The target is a GIY-YIG domain-containing protein from a Puniceicoccaceae bacterium.

Target sequence, possibly a single domain: MSSYSQSGTWSVYIIRCADSTLYTGISTNVTRRFEEHTSSSPRSAKYLRGRTPLELIYAKEIGTQSEATIEERRIKALTKAQKLNLVAELS

Starting nanobody, numbered sequentially along the chain: QVQLVESGGGLVQAGGSLRLSCAASGFTKRFYAMYWYRQAPGKEREWVAAIIVGTGIKEYADSVKGRFTISRDNAKNTVYLQMNSLKPEDTAVYYCYVNEGGRYWGQGTQVTVSA

Every structure and outcome here is a model's prediction, not a laboratory measurement.

Round 1 makes Arg30→Trp, Tyr97→Asp and Asn99→Val, and we'd expect weaker binding than from the starting design, which remains the reference. In CDR3, the original Tyr97 and Asn99 hydrogen-bond to target Glu35, and Asn99 also to target Thr38. The variant has no reliable pose. Aspartate may repel Glu35, and valine's side chain cannot hydrogen-bond.

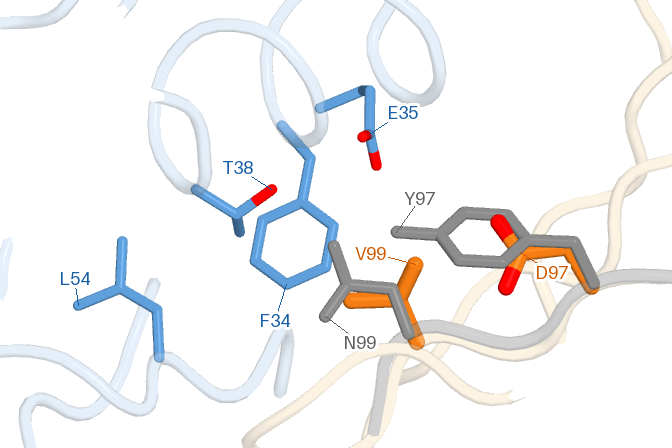
Asn99→Val and Tyr97→Asp, overlaid on the earlier pose, near target Phe34, Glu35 and Thr38, with old side chains gray, new ones orange and target residues blue. Throughout, dashed lines are the polar contacts of just the one model drawn; the description keeps to bonds found in a majority of the models.

Round 2 introduces Phe31→Tyr, Thr55→Ala and Glu100→Trp, and predicted affinity decreases. In the reference, Phe31 rests against target Ile57 and Leu90, and Thr55 against target Ala59. Removing Glu100 should ease repulsion from target Glu55, but tryptophan's bulk or the other changes may outweigh that. The model cannot place this variant with confidence.

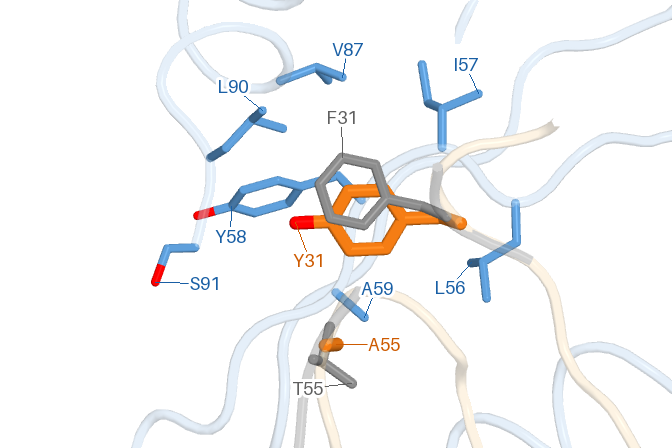
Phe31→Tyr and Thr55→Ala near target Ile57, Ala59 and Leu90.

Under round 3's Val53→Thr, modelled affinity moves downward. This CDR2 valine has no stable target contact, yet the pose becomes uncertain with threonine. The contacts do not explain why.

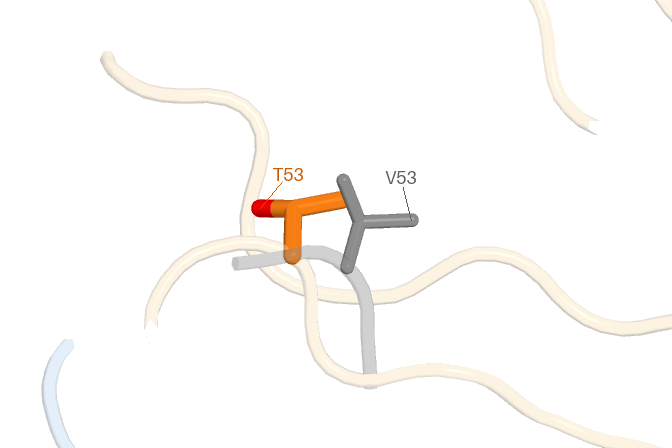
Val53→Thr, with no target residue close enough to draw.

Round 4 evaluates Lys29→Ser, Val53→Thr and Lys58→Thr, and the predicted effect on binding is unfavorable. No dependable pose emerges. Serine cannot keep Lys29's salt bridge to target Glu55, but Val53→Thr already lowers the prediction alone, so the bridge's importance is unresolved.

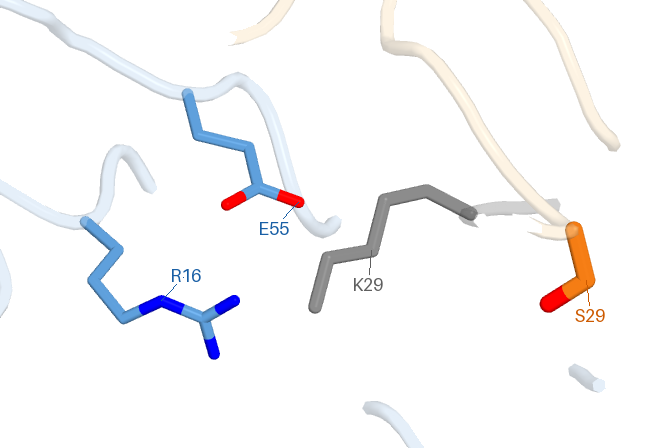
Lys29→Ser, overlaid on the earlier pose, beside target Arg16 and Glu55.

Round 5's variant, with Tyr32→Glu, Ile57→Thr and Gly102→Ser, underperforms the reference in predicted binding. The binder's Ile57 lies against target Ala59 and Lys60, and Tyr32 grazes target Leu56. More polar replacements may suit these surfaces poorly, though the variant's placement is too uncertain to tell.

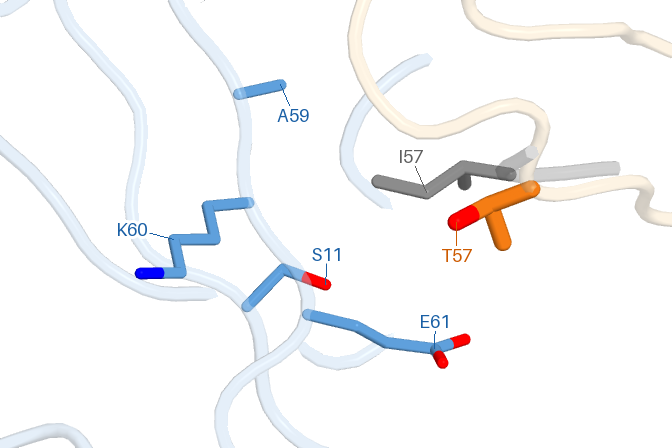
Ile57→Thr, overlaid on the earlier pose, near target Ser11, Ala59, Lys60 and Glu61.

For round 6's Phe31→Glu, Ala50→His and Glu59→His, we'd expect weaker binding than the reference's. The pose is again unresolved. Glutamate puts a charge where Phe31 meets hydrophobic target residues, and histidines may fit badly where Ala50 touches target Thr31 and Glu59 touches target Asn29.

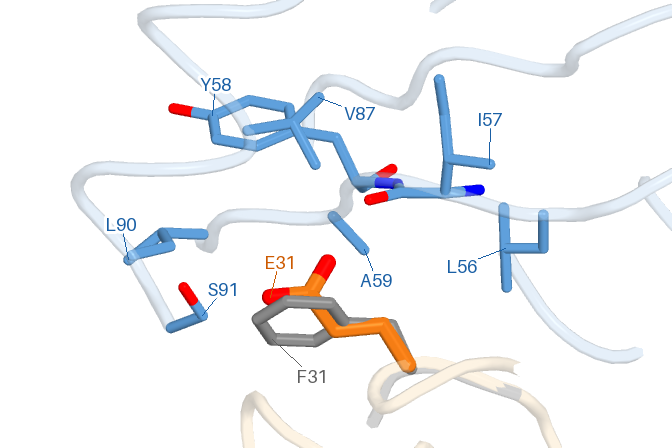
Phe31→Glu, overlaid on the earlier pose, near target Ile57, Val87 and Leu90.

Round 7 combines Val53→Thr, Ile57→Phe and Glu100→Ser, and predicted affinity increases greatly. This becomes the reference. Phe57 keeps isoleucine's contacts with target Ala59 and Lys60 and also reaches Ser11 and Val30. Ser100 hydrogen-bonds to target Glu55, replacing a like-charge pairing, while Thr53 stays off the interface.

The pose shifts, bringing Tyr32 onto target Ile57 and Val87 and framework Trp47 onto target Thr31, while Lys29 loses its salt bridge. Broader packing and relieved repulsion are plausible causes, but neither is isolated.

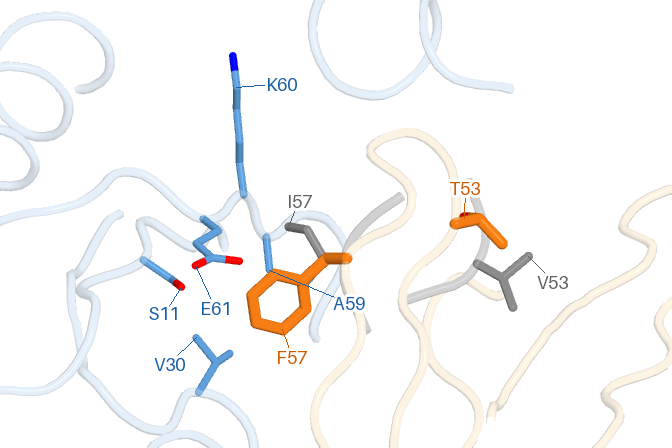
Ile57→Phe and Val53→Thr, with the earlier binder overlaid on the variant's pose, and target Ser11, Val30, Ala59 and Lys60.

Under round 8's Arg30→His, Gly54→Ser and Phe57→Leu, modelled affinity moves sharply downward. No trustworthy pose remains. Arg30 and Gly54 only brush the target, so losing the ring that spans target Ser11, Val30, Ala59 and Lys60 is a likely cause, although the glycine may matter for loop shape.

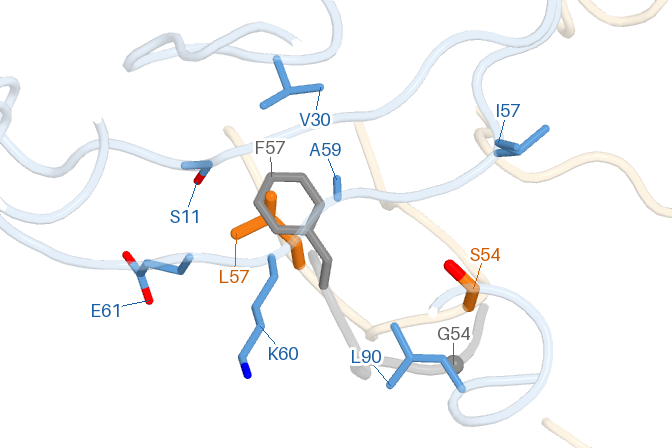
Phe57→Leu and Gly54→Ser near target Ser11, Val30, Ala59 and Leu90.

Round 9 tests Ala33→Val, Phe57→Ile and Lys58→Thr, and the computed call on binding is unfavorable. The binder's Ile57 touches target Ala59, Lys60 and Glu61 but misses Ser11 and Val30. In a shifted pose, Val33 meets target Thr31, Thr58 hydrogen-bonds to the backbone of target Ser3, and Lys29 regains its salt bridge. These gains apparently fail to offset the missing ring and the lost packing of Tyr32 and Trp47.

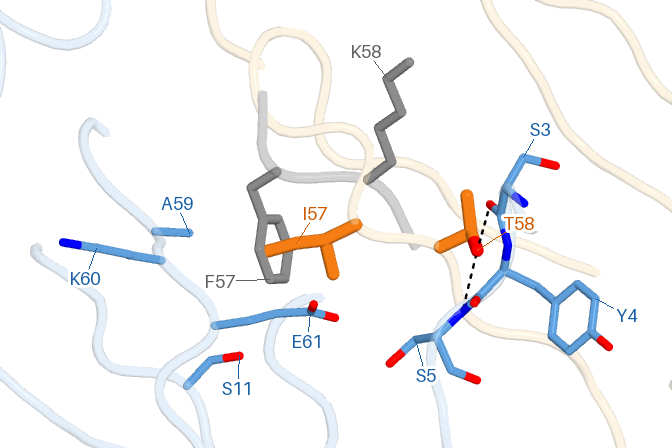
Phe57→Ile and Lys58→Thr near target Ser3, Ala59, Lys60 and Glu61.

Round 10's Ile52→Val outperforms the reference in predicted binding and is carried forward. Isoleucine contacts target Leu56 and Tyr58, whereas valine contacts Tyr58 and Ala59. The shorter side chain may let CDR2 sit more comfortably against this strand.

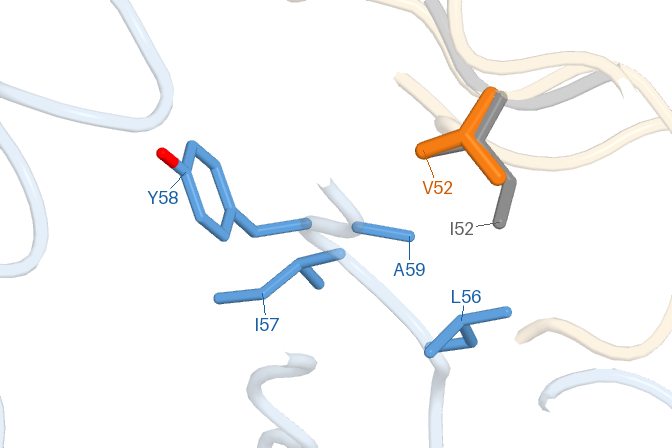
Ile52→Val beside target Leu56, Tyr58 and Ala59.

For round 11's Gly56→Val, we'd expect far weaker binding than the reference's. Gly56 has no lasting target contact, yet the variant lacks a credible pose. Glycine permits backbone angles that valine resists, so the mutation may distort the loop beside Phe57.

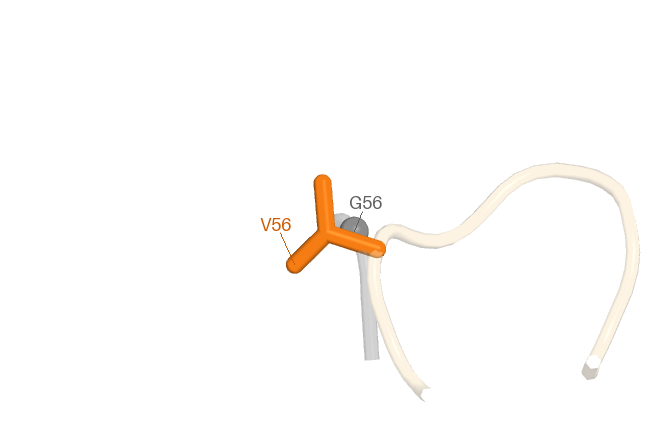
Gly56→Val, with no target residue within drawing range.

Round 12 makes Lys29→Ser, Ala33→Gln and Lys58→Thr, and predicted affinity decreases. Gln33 keeps alanine's contact with target Leu56 and adds Phe34, while Ser29 and Thr58 contribute little. The binder shifts, and Tyr32 leaves target Glu55, Ile57 and Val87. Phe31 takes over the latter two, apparently without compensating.

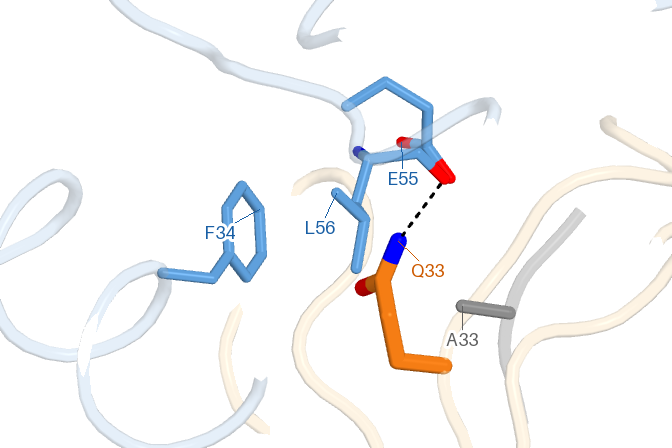
Ala33→Gln near target Phe34, Glu55 and Leu56.

Under round 13's Tyr32→Trp, Ser100→Tyr and Arg103→Gln, modelled affinity falls steeply. No pose is well supported. Larger rings may crowd the area around target Glu55, which both Tyr32 and Ser100 touch. Glutamine also lacks the charge for Arg103's salt bridge to target Glu35.

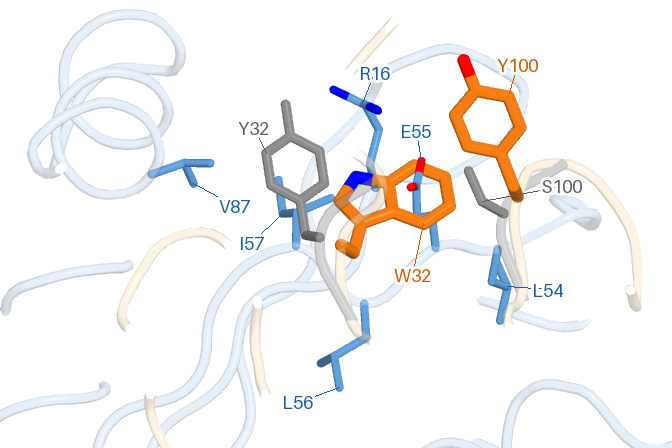
Tyr32→Trp and Ser100→Tyr, overlaid on the earlier pose, near target Glu55, Ile57 and Val87.

Round 14 evaluates Tyr35→Phe, Gly54→Ser and Arg103→Asn, and the predicted effect on binding is strongly unfavorable. The model finds no convincing pose. Phenylalanine retains the ring that Tyr35 sets against target Thr31, but short, neutral asparagine is unlikely to replace Arg103's bonds to target Glu35 and Thr38. The lost hydroxyl or glycine could also matter.

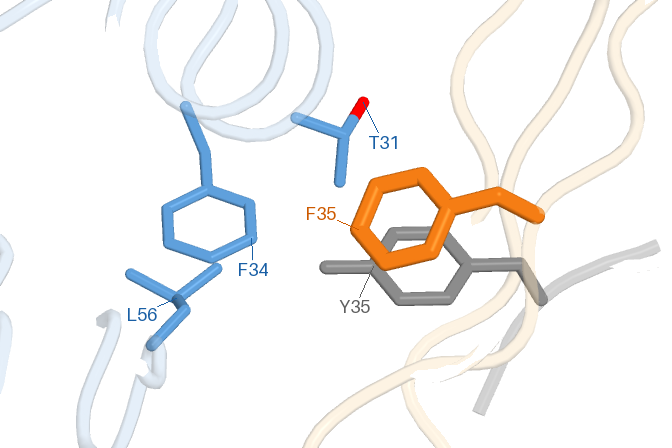
Tyr35→Phe near target Thr31, Phe34 and Leu56.

Round 15's variant, with Phe31→Tyr, Gly101→Lys and Arg103→Lys, greatly underperforms the reference in predicted binding. Where Phe31 only skimmed target Glu55, Tyr31 packs against target Val87 and hydrogen-bonds to Ser91 and the Ala88 backbone. However, Tyr32 loses its packing, Lys101 hardly engages, and Lys103 holds no steady contact. Charge alone seems insufficient at 103, where arginine's guanidinium group can donate hydrogen bonds in several directions.

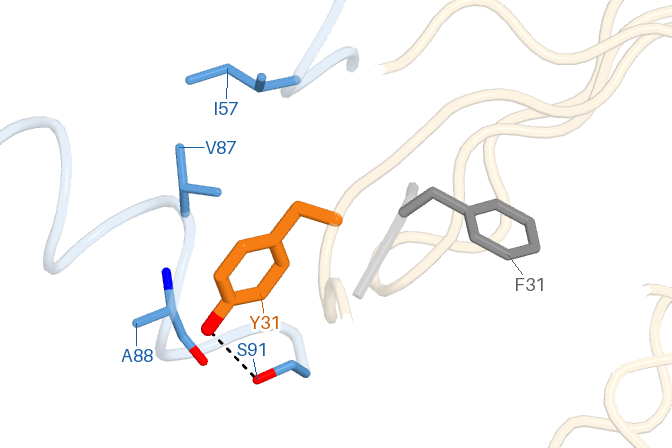
Phe31→Tyr, with the earlier binder overlaid on the variant's pose, near target Val87, Ala88 and Ser91.

For round 16's Ala33→Ile, Ala50→Leu and Arg103→Ser, we'd expect weaker binding than the reference's. Ile33 adds target Ile57 to its Leu56 contact, while Leu50, like alanine, only grazes target Thr31. Ser103 loses arginine's bonds, and the shifted pose separates Tyr35 from target Thr31 and Val52 from target Tyr58. These losses probably outweigh the added packing.

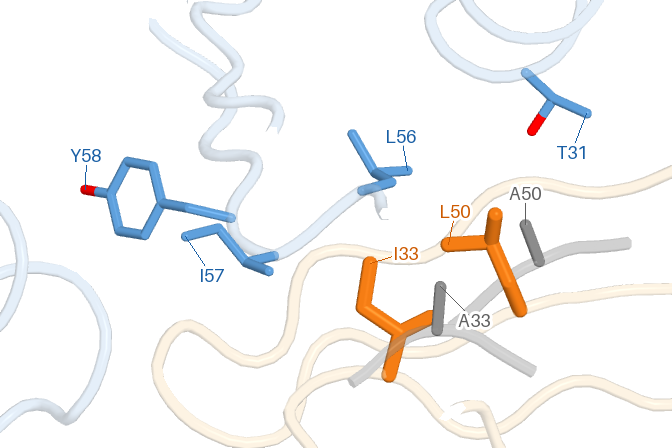
Ala33→Ile and Ala50→Leu near target Thr31, Leu56 and Ile57.

As a result of round 17's Val52→Leu, predicted affinity decreases sharply. Leucine adds target Leu56 to valine's contacts, but CDR3 loosens: Asn99 leaves target Phe34, Ser100 stops packing against target Glu55, and Arg103 loses a hydrogen bond to target Thr38. Isoleucine is the same size and better tolerated, so leucine's branching, farther from the backbone, may be the problem.

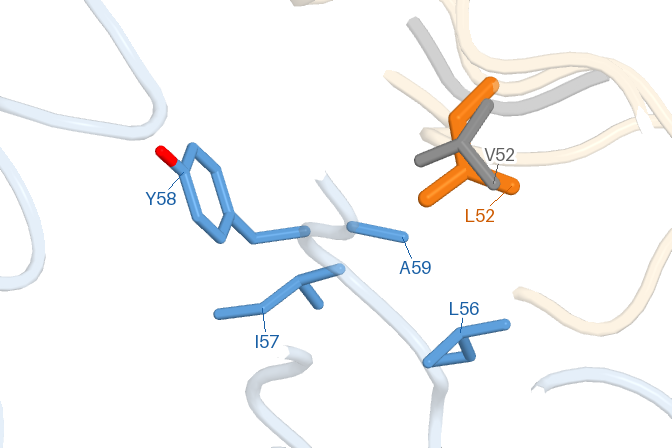
Val52→Leu beside target Leu56, Tyr58 and Ala59.

Under round 18's Phe31→Leu, Ala33→Gln and Val52→Ile, modelled affinity moves upward, and the variant becomes the reference. Leu31 and Gln33 make little or no contact, Ile52 returns to target Leu56 and Tyr58, and Ser100 loses its packing on target Glu55. Elsewhere, framework Tyr37 hydrogen-bonds to target Tyr4, Tyr97 packs against target Glu35, and Asn99 hydrogen-bonds to target Thr38. Since valine beat isoleucine in round 10 and Gln33 appeared in a weaker variant, the benefit may come from Leu31 or from the combination.

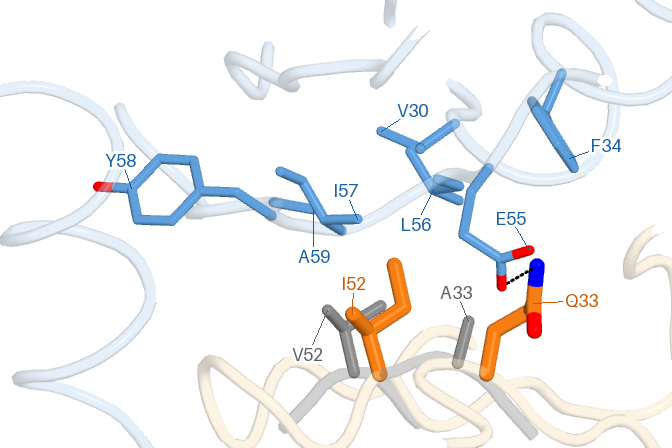
Val52→Ile and Ala33→Gln near target Phe34, Glu55, Leu56 and Tyr58.

The round 18 design is the best overall, with a confidently modelled interface and far stronger predicted binding than the start. It carries Phe31→Leu, Ala33→Gln, Val53→Thr, Ile57→Phe and Glu100→Ser.

Final sequence: QVQLVESGGGLVQAGGSLRLSCAASGFTKRLYQMYWYRQAPGKEREWVAAIITGTGFKEYADSVKGRFTISRDNAKNTVYLQMNSLKPEDTAVYYCYVNSGGRYWGQGTQVTVSA

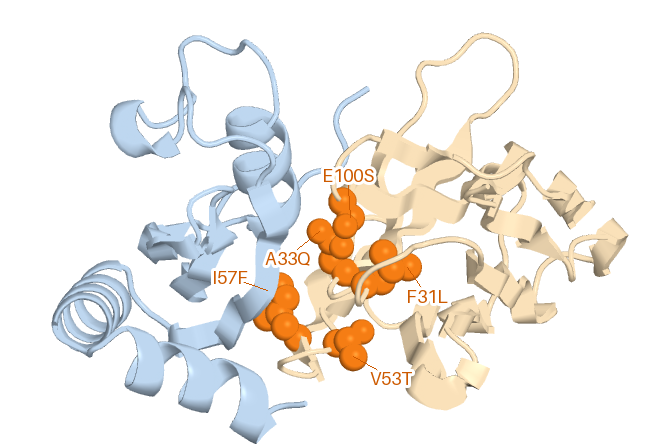
The final complex, with the target pale blue, the binder pale orange and side chains that differ from the start as orange spheres.

Against this target, the predictions favor polar partners for the helix bearing Glu35 and Thr38, supplied by the binder's Arg103, Tyr97 and Asn99. Target Glu55 suits a small, neutral hydrogen-bond donor at binder position 100, with Lys29 adding a salt bridge. The target strand from Leu56 to Glu61 favors packing by an aromatic ring at binder position 57, valine or isoleucine at 52, and Tyr32, which also reaches target Val87. Binder Tyr35, Trp47 and Glu59 gather around target Thr31.

The clearest things to avoid, each tested alone, are leucine at binder position 52 and valine in place of Gly56. Evidence from combined mutations also argues against replacing Arg103 or Phe57, placing acidic side chains near the target's glutamates, and gaining local contacts at the cost of Tyr32's packing.